Interviewer: Which surface does the binder cover?

Designer: A patch of strands and neighbouring loops on an (S)-ureidoglycine aminohydrolase cupin domain-containing protein, where exposed aromatic rings alternate with polar groups.

Interviewer: The target is: MEIKIEHQPSQEYLKDLGVFKWAIWEKEVSKFPWTYDTEETCYFLAGDVIVTPDGGQPVQMGKGDLVTFPAGMSCMWEIISDVKKHYYFF

The starting antibody Fv, numbered sequentially along each chain, is: VH: EVQLVESGGGLVQPGGSLRLSCAASGFTISDYMMHWVRQAPGKGLEWVASIFPFLNLKSYADSVKGRFTISADTSKNTAYLQMNSLRAEDTAVYYCARIRGYGTSSLFSMAYWGQGTLVTVSS VL: DIQMTQSPSSLSASVGDRVTITCRASQSISKYFAWYQQKPGKAPKLLIYSASKLASGVPSRFSGSRSGTDFTLTISSLQPEDFATYYCQQVDGAKLLRTFGQGTKVEIK

Computed backbone of the complex, before any changes:
């Protein structure tokens, strides 16, 4: 299972997915554990984040990235600069 | 042991205000999503509002937006529901509830419940 | 917004009966689906989360399943303590709005 990142997808693609209708989440600099017992897709409007799957390698993501977190993943989130993102839980 | 105790219910006139409290023990309230769910007499369950303090998440049912405010005070380990501009249809038993645990699916299920506090909005 | 249609609104059954309760969502959106049991004068109790996973301490005679937008709670062999009202619950994954079904009252025949 791995984190999927699409860097700077087109605005048309994002509109077709409905991304801009999804709820917005904001979070300040912090570090916390999280478990994805189901899939989440998000689009970063701001921020710089490192997500490290348990037993895996750190993955950097941020502004302009469309990211999908796989179901079954436990991880550590590290927010390096304040994040703002659209998100959807599948 | 996880425990939730609601308080602050009572009789109030339409247009009035009440603040409900949900005192938590056995866990740190800022680390979990908390919900308010109400049940009008003889009726079903209706979700009202949710808060996850650490993750900066708040949400409200359309029926209460602009009138109700959910909050939490970590130093008192207590969640609150400030209810303003109360209407007769807000009459219900109000329950607080906590999610099952960490994880995305847990944000949506309500595993631990208090015993409720009655709010009656009547002239 | 997503509407939940729970059926039946009530049913009468005997101890030992197989009971099936269905909730239908108006749209095919979220996999997050839960079932709750409520007895008179008591708070609800979580039975099933994530459509089919048993909550802690819930007897194995309870099961949940999904087929498309139809979600089903089954009690394989009804026991005296199972006479209660049952509610389904779903979440809109985009807006995190929670919606309960209107309830199904299971009564002694």
């Amino acid at each position: 299972m791995e984190i999927k990142i699409e860097h700077q997808p087109s605005q048309e693609y994002l509109k077709d997915l409905g991304v801009f209708k999804w709820a917005i989440w904001e979070k300040e600099v912090s570090k916390f554990p999280w478990t994805y017992d189901t899939e989440e897709t998000c689009y970063f409007l701001a921020g710089d984040v490192i997500v490290t799957p348990d037993g895996g390698q750190p993955v950097q993501m941020g502004k302009g990235d469309l990211v999908t977190f796989p179901a079954g993943m436990s991880c550590m989130w590290e927010i390096i600069s304040d994040v703002k993102k659209h998100y959807y839980f599948f | 042991e996880v425990q939730l105790v609601e308080s602050g219910g009572g009789l109030v006139q339409p247009g009035g205000s009440l603040r409900l409290s949900c005192a938590a023990s056995g866990f740190t309230i800022s680390d979990y999503m908390m919900h308010w769910v109400r049940q009008a007499p003889g009726k079903g369950l209706e979700w009202v509002a949710s808060i996850f303090p650490f993750l900066n998440l708040k949400s409200y049912a359309d029926s209460v937006k602009g009138r109700f405010t959910i909050s939490a005070d970590t130093s008192k380990n207590t969640a609150y529901l400030q209810m303003n501009s109360l209407r007769a249809e807000d009459t219900a038993v109000y329950y607080c509830a906590r999610i099952r645990g960490y994880g995305t699916s847990s944000l949506f299920s309500m595993a631990y419940w208090g015993q409720g506090t009655l709010v009656t909005v009547s002239s | 917004d997503i509407q939940m249609t729970q059926s039946p609104s009530s049913l009468s059954a005997s101890v030992g009966d197989r009971v099936t309760i269905t909730c239908r969502a108006s749209q095919s959106i979220s996999k997050y689906f839960a079932w709750y049991q409520q007895k008179p004068g008591k708070a609800p109790k979580l039975l099933i989360y994530s459509a089919s996973k048993l909550a802690s301490g819930v007897p194995s005679r309870f099961s949940g399943s999904r087929s498309g937008t139809d979600f089903t709670l089954t009690i394989s062999s009804l026991q005296p303590e199972d006479f209660a009202t049952y509610y389904c619950q779903q979440v809109d994954g985009a807006k995190l709005l929670r919606t309960f079904g209107q309830g199904t009252k299971v009564e002694i025949k």

Where do they meet?

Designer: CDR-H2 lies along target W25 to W34, CDR-H3 reaches W34, T35, D37 and F89, and the light chain covers A23, T38 and Y87 to F90. Nothing here has been made or measured; structures and outcomes are all predictions. Binder residues are called heavy or light, and the rest are the target's.

Interviewer: How does light G93R, in CDR-L3, fare?

Designer: It is a predicted loss, so the parent sequence, the best so far, stays. Arginine hydrogen-bonds to Y88 and rests against it, but glycine's backbone bond with F89 disappears, as does light A94's packing on Y88. A long side chain may fit this loop poorly.

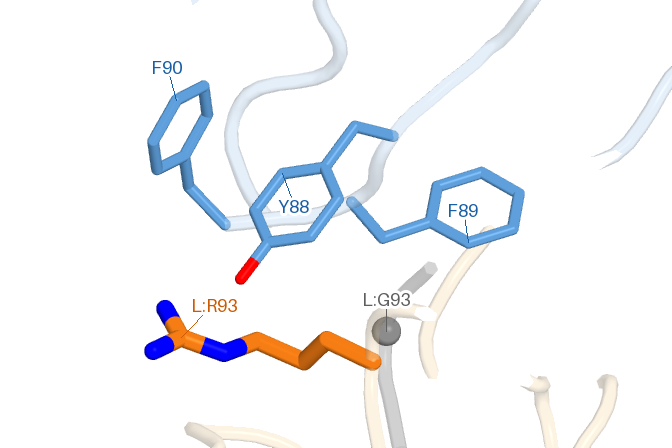
Light G93R near target Y88, F89 and F90, with the old side chain gray, the new one orange and target residues blue. These views use one predicted model apiece and draw its polar contacts as dashes; the text goes by what most predictions agree on, which may be fewer bonds.

Interviewer: What about heavy Y102P/G103S with light A94G?

Designer: A predicted gain, and all three enter the parent sequence. In CDR-H3, heavy S103 sits against T35 and hydrogen-bonds to D37, both of which glycine only grazed; a hydroxyl suits that carboxylate. Heavy P102, like the tyrosine, hardly meets the target. Light G94 gives up Y88 but keeps the backbone bond with A23. The credit can't be divided.

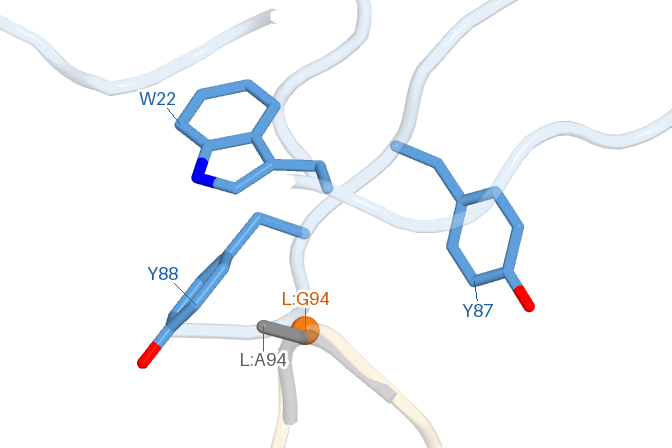
Light A94G beside target W22, Y87 and Y88.

Interviewer: And light G94E?

Designer: That brings a predicted loss and is dropped. Glutamate leans on Y88, while the backbone bonds from light 94 to A23 and light G93 to F89 vanish. I infer that a close backbone approach matters more here than side-chain packing.

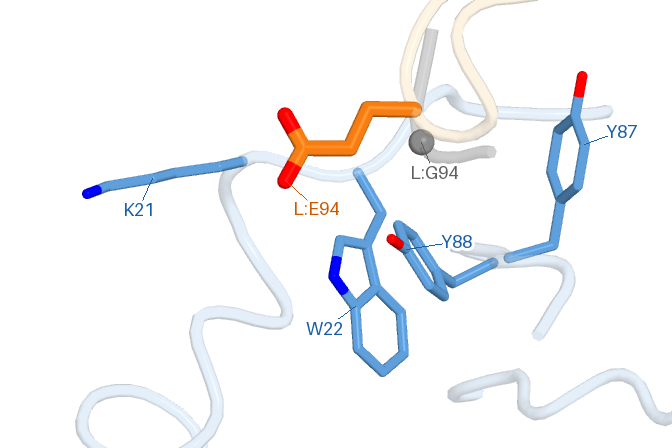
Light G94E among target K21, W22, Y87 and Y88.

Interviewer: What does heavy T104P do in CDR-H3?

Designer: The prediction is a loss, leaving the parent sequence unchanged. Threonine hydrogen-bonds to W34 and to T35's backbone, and also pairs with T35 backbone to backbone. Proline packs against W34, T35, Y36 and F89 but makes none of those bonds. It has neither a hydroxyl nor an amide hydrogen, which probably matters beside this strand.

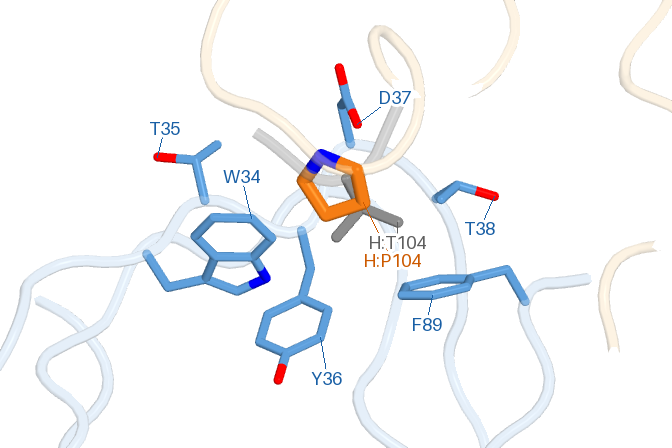
Heavy T104P with target W34 through T38 and F89.

Interviewer: Suppose the round is heavy F54Y/N56H/T104Y.

Designer: Then the predicted loss is large, and the set is discarded. In the parent sequence, CDR-H2's heavy F54 lies against K27 and F32, heavy N56 bonds to E28, and heavy T104 holds T35. Each replacement is bulkier, so crowding is plausible, but the variant has no reliable pose to check.

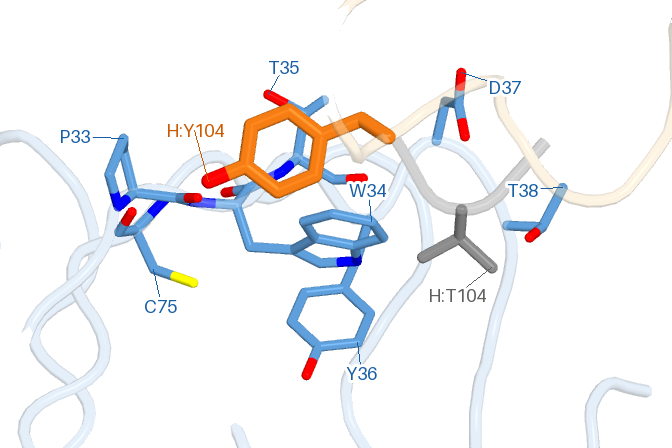
Heavy T104Y, laid onto the earlier design's pose, near target W34, T35, Y36 and D37.

Interviewer: How about heavy L55Y/L107Y/F108I?

Designer: This goes no further, with a large predicted loss. The mutations reshape a hydrophobic cover: heavy L55 on F32 and W34, heavy L107 on W34, and heavy F108 on F89. Tyrosines may be too big or polar there, though the variant's placement is too uncertain to say.

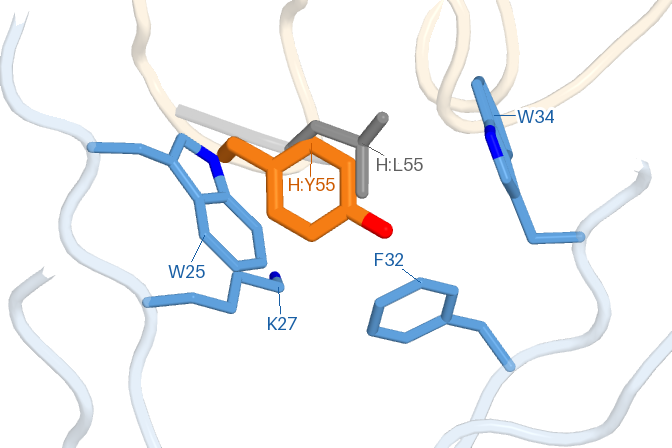
Heavy L55Y, laid onto the earlier design's pose, by target W25, K27, F32 and W34.

Interviewer: Where does heavy L57K/P102I/T104V land?

Designer: At a large predicted loss, so the parent sequence holds. Lysine puts a charge where leucine covers W25, isoleucine replaces a peripheral proline, and valine removes threonine's hydroxyl. Without a dependable pose, the cause stays open.

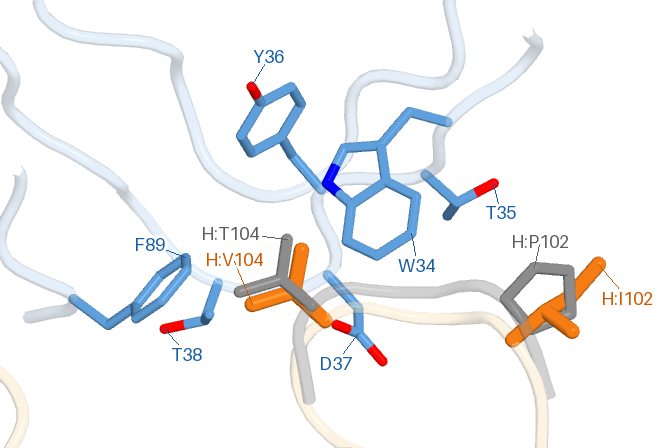
Heavy T104V/P102I near target W34, T35, D37 and F89.

Interviewer: What comes of heavy S106G with light Y32L?

Designer: The pair earns a predicted gain and is kept. In CDR-L1, tyrosine touches T38, F89 and F90 and bonds to F90's backbone; leucine retains only T38. However, light S30 now packs against F90, and light K31 pairs with its backbone. Heavy G106 brushes D37, where serine had no steady contact, and heavy T104's backbone bonds to D37. Smaller residues may let both loops settle.

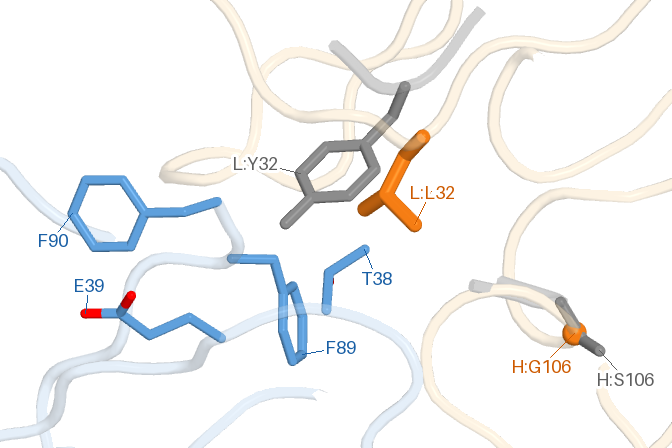
Light Y32L and heavy S106G, with target T38, E39, F89 and F90.

Interviewer: And light K95N by itself?

Designer: It joins the parent sequence on a predicted gain. Lysine skims A23, and asparagine skims A23 and Y87. Heavy S103 and T104 actually lose bonds to D37, and heavy T104 trades its W34 bond for packing. The contacts don't explain this result.

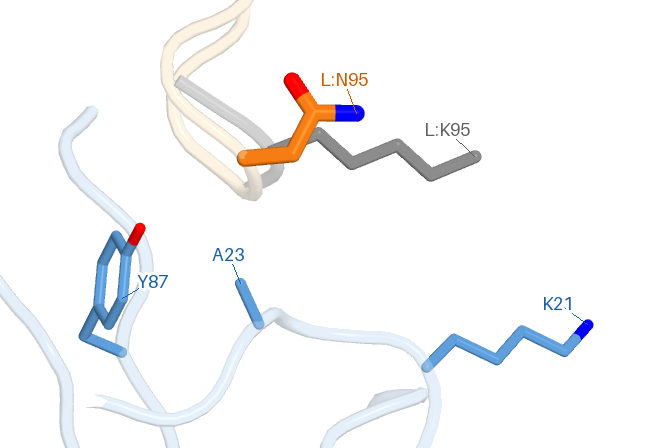
Light K95N near target K21, A23 and Y87.

Interviewer: What happens with heavy I99G and light V91T?

Designer: They give a predicted gain and are carried forward. Neither position steadily touches the target, before or after. Yet heavy F52 now meets W34, and the bonds from heavy S103 to D37 and heavy T104 to W34 return. Perhaps mutations at the bases of CDR-H3 and CDR-L3 help position the loops.

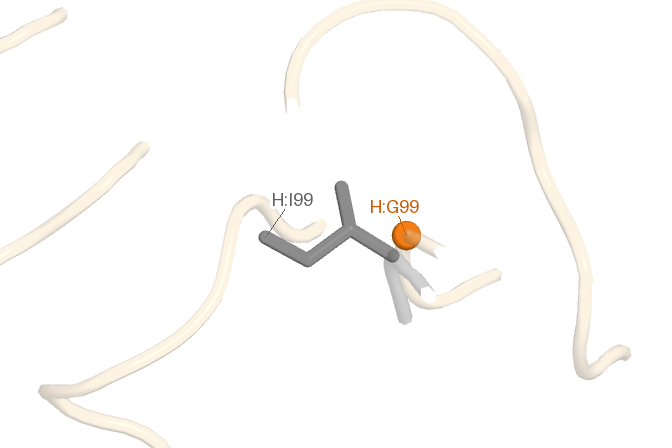
Heavy I99G, with no target residue close enough to draw.

Interviewer: Take heavy L107F with light N95A.

Designer: A large loss is predicted, and neither stays. Leucine spans W34 and F89, whereas phenylalanine reaches only W34. Light A95 rests on Y87, which asparagine merely brushed. Heavy N56 loses its bonds to E26's backbone and E28, and heavy T104 its bond to W34. The rigid ring may displace CDR-H2, but either mutation could be responsible.

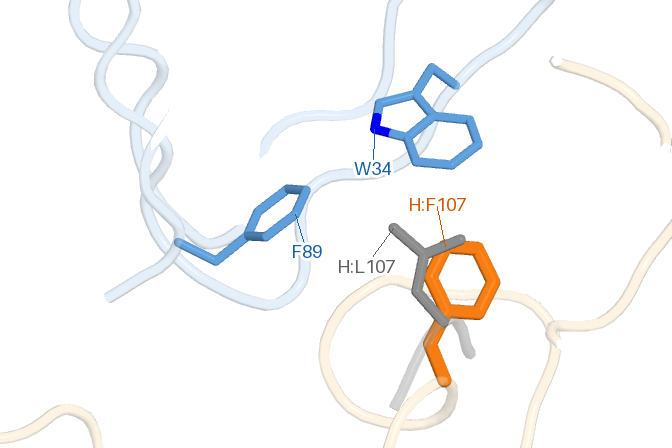
Heavy L107F beside target W34 and F89.

Interviewer: What of heavy L55R alone?

Designer: It is rejected, with a large predicted loss. Leucine covers F32 and W34 and makes a backbone bond to W25. Arginine only packs against W25 and brings its positive charge near K85. Heavy N56's bonds go too. Lost hydrophobic packing and charge repulsion probably both contribute.

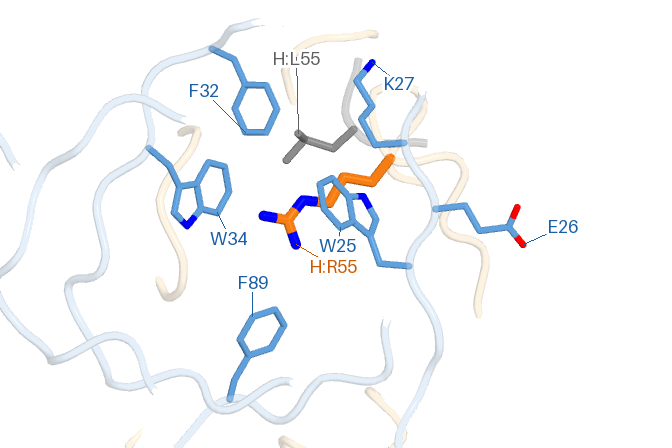
Heavy L55R near target W25, K27, F32 and W34.

Interviewer: How does heavy F52I/T104L compare?

Designer: It shows a large predicted loss, so the parent sequence remains. Isoleucine lacks the phenylalanine's contact with W34. Leucine touches W34 but forfeits threonine's hydrogen bonds and its packing on F89, while heavy S103 leaves T35 and heavy N56 releases E26 and E28. Both heavy loops seem to lose their seating.

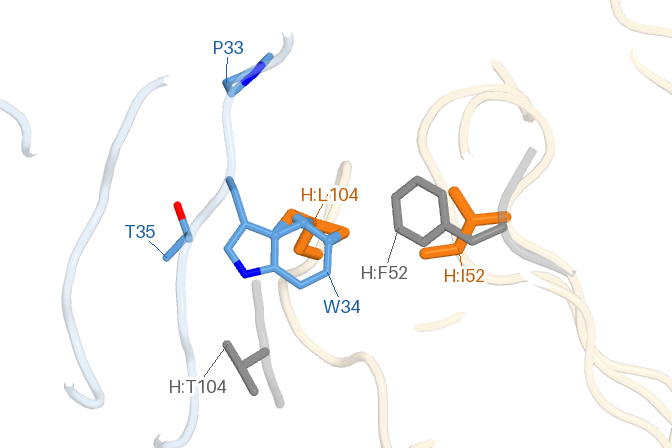
Heavy T104L/F52I by target P33, W34 and T35, with the old binder laid onto the new pose.

Interviewer: And heavy T104I with light N95Y?

Designer: The predicted loss is large, and both are set aside. Isoleucine packs broadly, on W34, Y36, T38 and F89, and its backbone bonds to D37, but the bonds to W34 and T35 are gone. Light Y95 meets K21 instead of A23 and Y87. Extra nonpolar contact apparently doesn't compensate, though the two effects can't be separated.

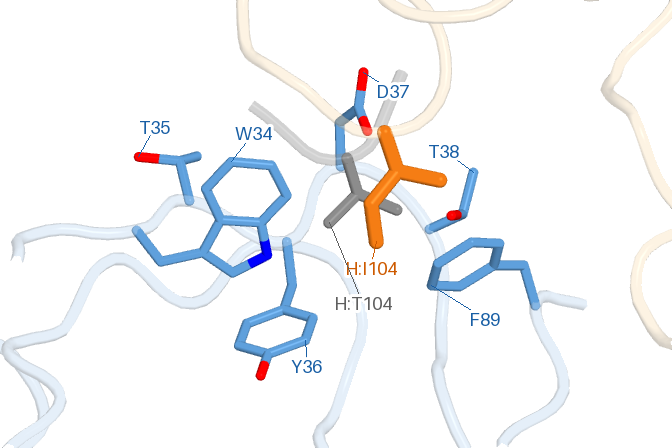
Heavy T104I against target W34, Y36, T38 and F89.

Interviewer: What if heavy S103G and light L32Y/G94A restore those starting residues?

Designer: The result is a predicted loss, so the reversions aren't kept. Heavy G103 gives up serine's packing on T35 and bond to D37. Light Y32 adds T38 and a bond to F90's backbone, beyond what is by now leucine's packing on F89 and F90, but light S30 loses F90. Light A94 regains Y88. This supports the parent's trio as a group.

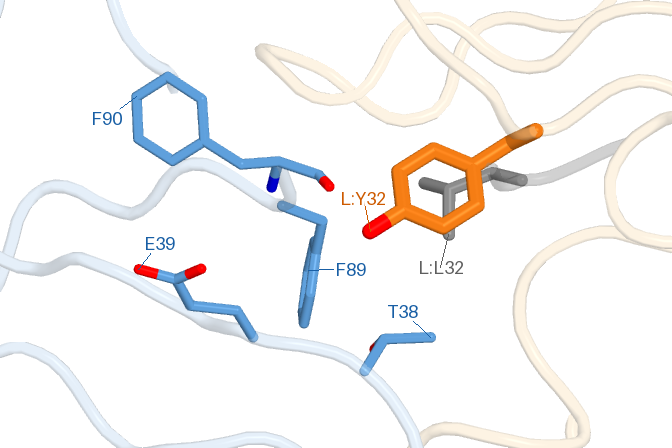
Light L32Y near target T38, E39, F89 and F90.

Interviewer: How does heavy P102I/T104V do without the lysine mutation?

Designer: It yields a large predicted loss and isn't adopted. Heavy I102 only grazes W34. Valine is nearly threonine's shape and keeps the backbone pairing with T35, but lacks the other bonds to T35 and W34. Heavy F52, F54 and L107 also shed packing. The missing hydroxyl is a suspect, as is losing proline's stiffness.

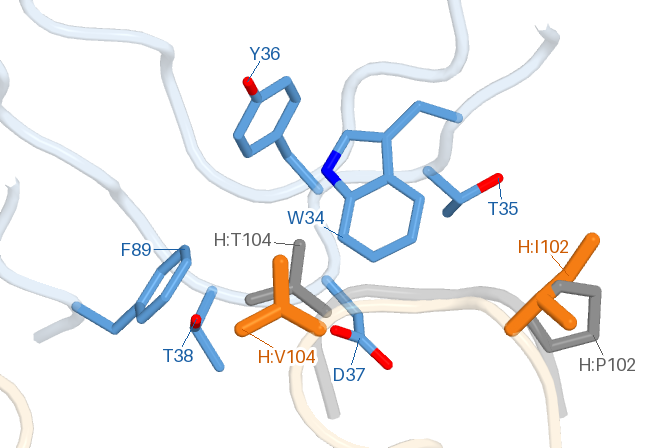
Heavy T104V/P102I alongside target W34, T35, Y36 and F89.

Interviewer: What about heavy N56G with light L96V?

Designer: The parent sequence stays, because the predicted loss is large. Glycine has no amide side chain, and the bonds to E26 and E28 disappear. Light V96 still packs against Y87 and F89, as leucine did. That suggests the heavy mutation matters more, though it isn't isolated.

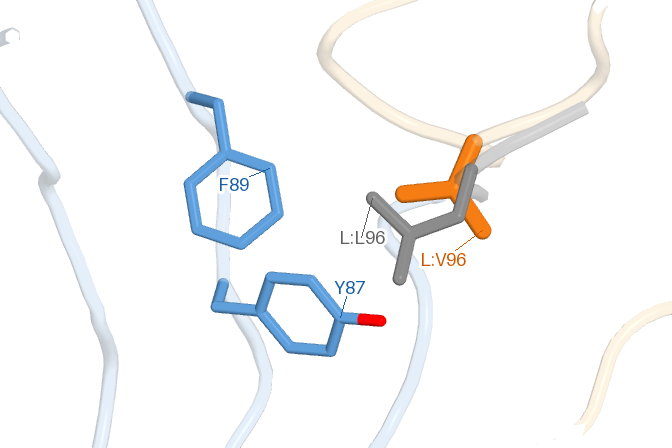
Light L96V against target Y87 and F89.

Interviewer: And heavy F52I with light G93R?

Designer: This pair gives a large predicted loss and is left out. Isoleucine scarcely reaches W34, and the bonds from heavy N56 to E26 and heavy T104 to W34 go. Arginine engages Y88 and F89, this time keeping the backbone bond with F89, so breaking that bond can't explain both arginine results.

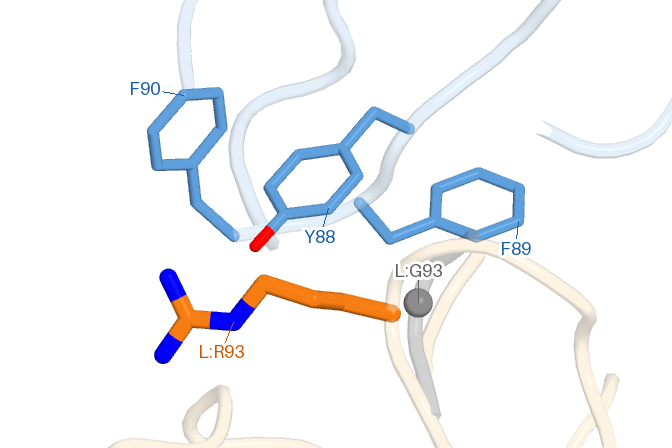
Light G93R beside target Y88, F89 and F90.

Interviewer: Which design comes out best overall?

Designer: The one with heavy I99G/Y102P/G103S/S106G and light Y32L/V91T/A94G/K95N. It has a large predicted gain over the start and a confidently modelled interface.

Its sequence is: VH: EVQLVESGGGLVQPGGSLRLSCAASGFTISDYMMHWVRQAPGKGLEWVASIFPFLNLKSYADSVKGRFTISADTSKNTAYLQMNSLRAEDTAVYYCARGRGPSTSGLFSMAYWGQGTLVTVSS VL: DIQMTQSPSSLSASVGDRVTITCRASQSISKLFAWYQQKPGKAPKLLIYSASKLASGVPSRFSGSRSGTDFTLTISSLQPEDFATYYCQQTDGGNLLRTFGQGTKVEIK

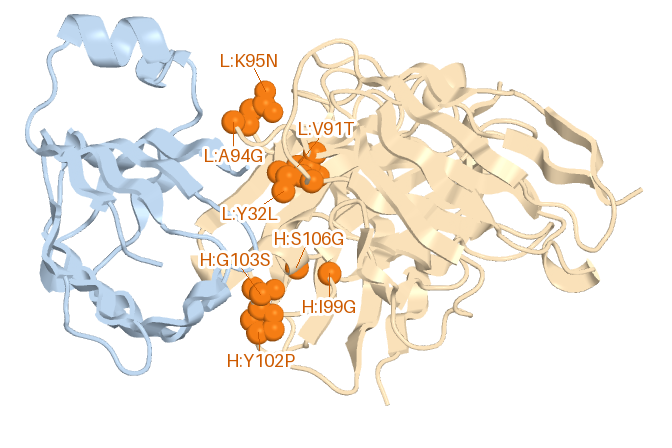
The whole final complex, with the target pale blue, the binder pale orange and side chains that differ from the start as orange spheres.

Interviewer: So what does this target want from a binder?

Designer: The predictions favor hydrophobic cover for its exposed rings: heavy F52, F54, L55 and L57 over W25, F32 and W34, and heavy L107 and F108 with light L32 and L96 around Y87, F89 and F90. They favor small polar side chains along the neighbouring backbone and acidic groups: heavy N56 at E26 and E28, and heavy S103, T104 and S105 at T35 and D37. Glycines at light 93 and 94 suit backbone pairing with F89 and A23, and light 95 prefers asparagine to lysine.

They disfavor positive charge at heavy 55, long charged side chains at light 93 and 94, and replacing heavy T104. Every variant lacking that threonine is a predicted loss, though only proline appears alone. With less certainty, since they come in combinations, they also disfavor aromatic rings at heavy 107 and isoleucine at heavy 52.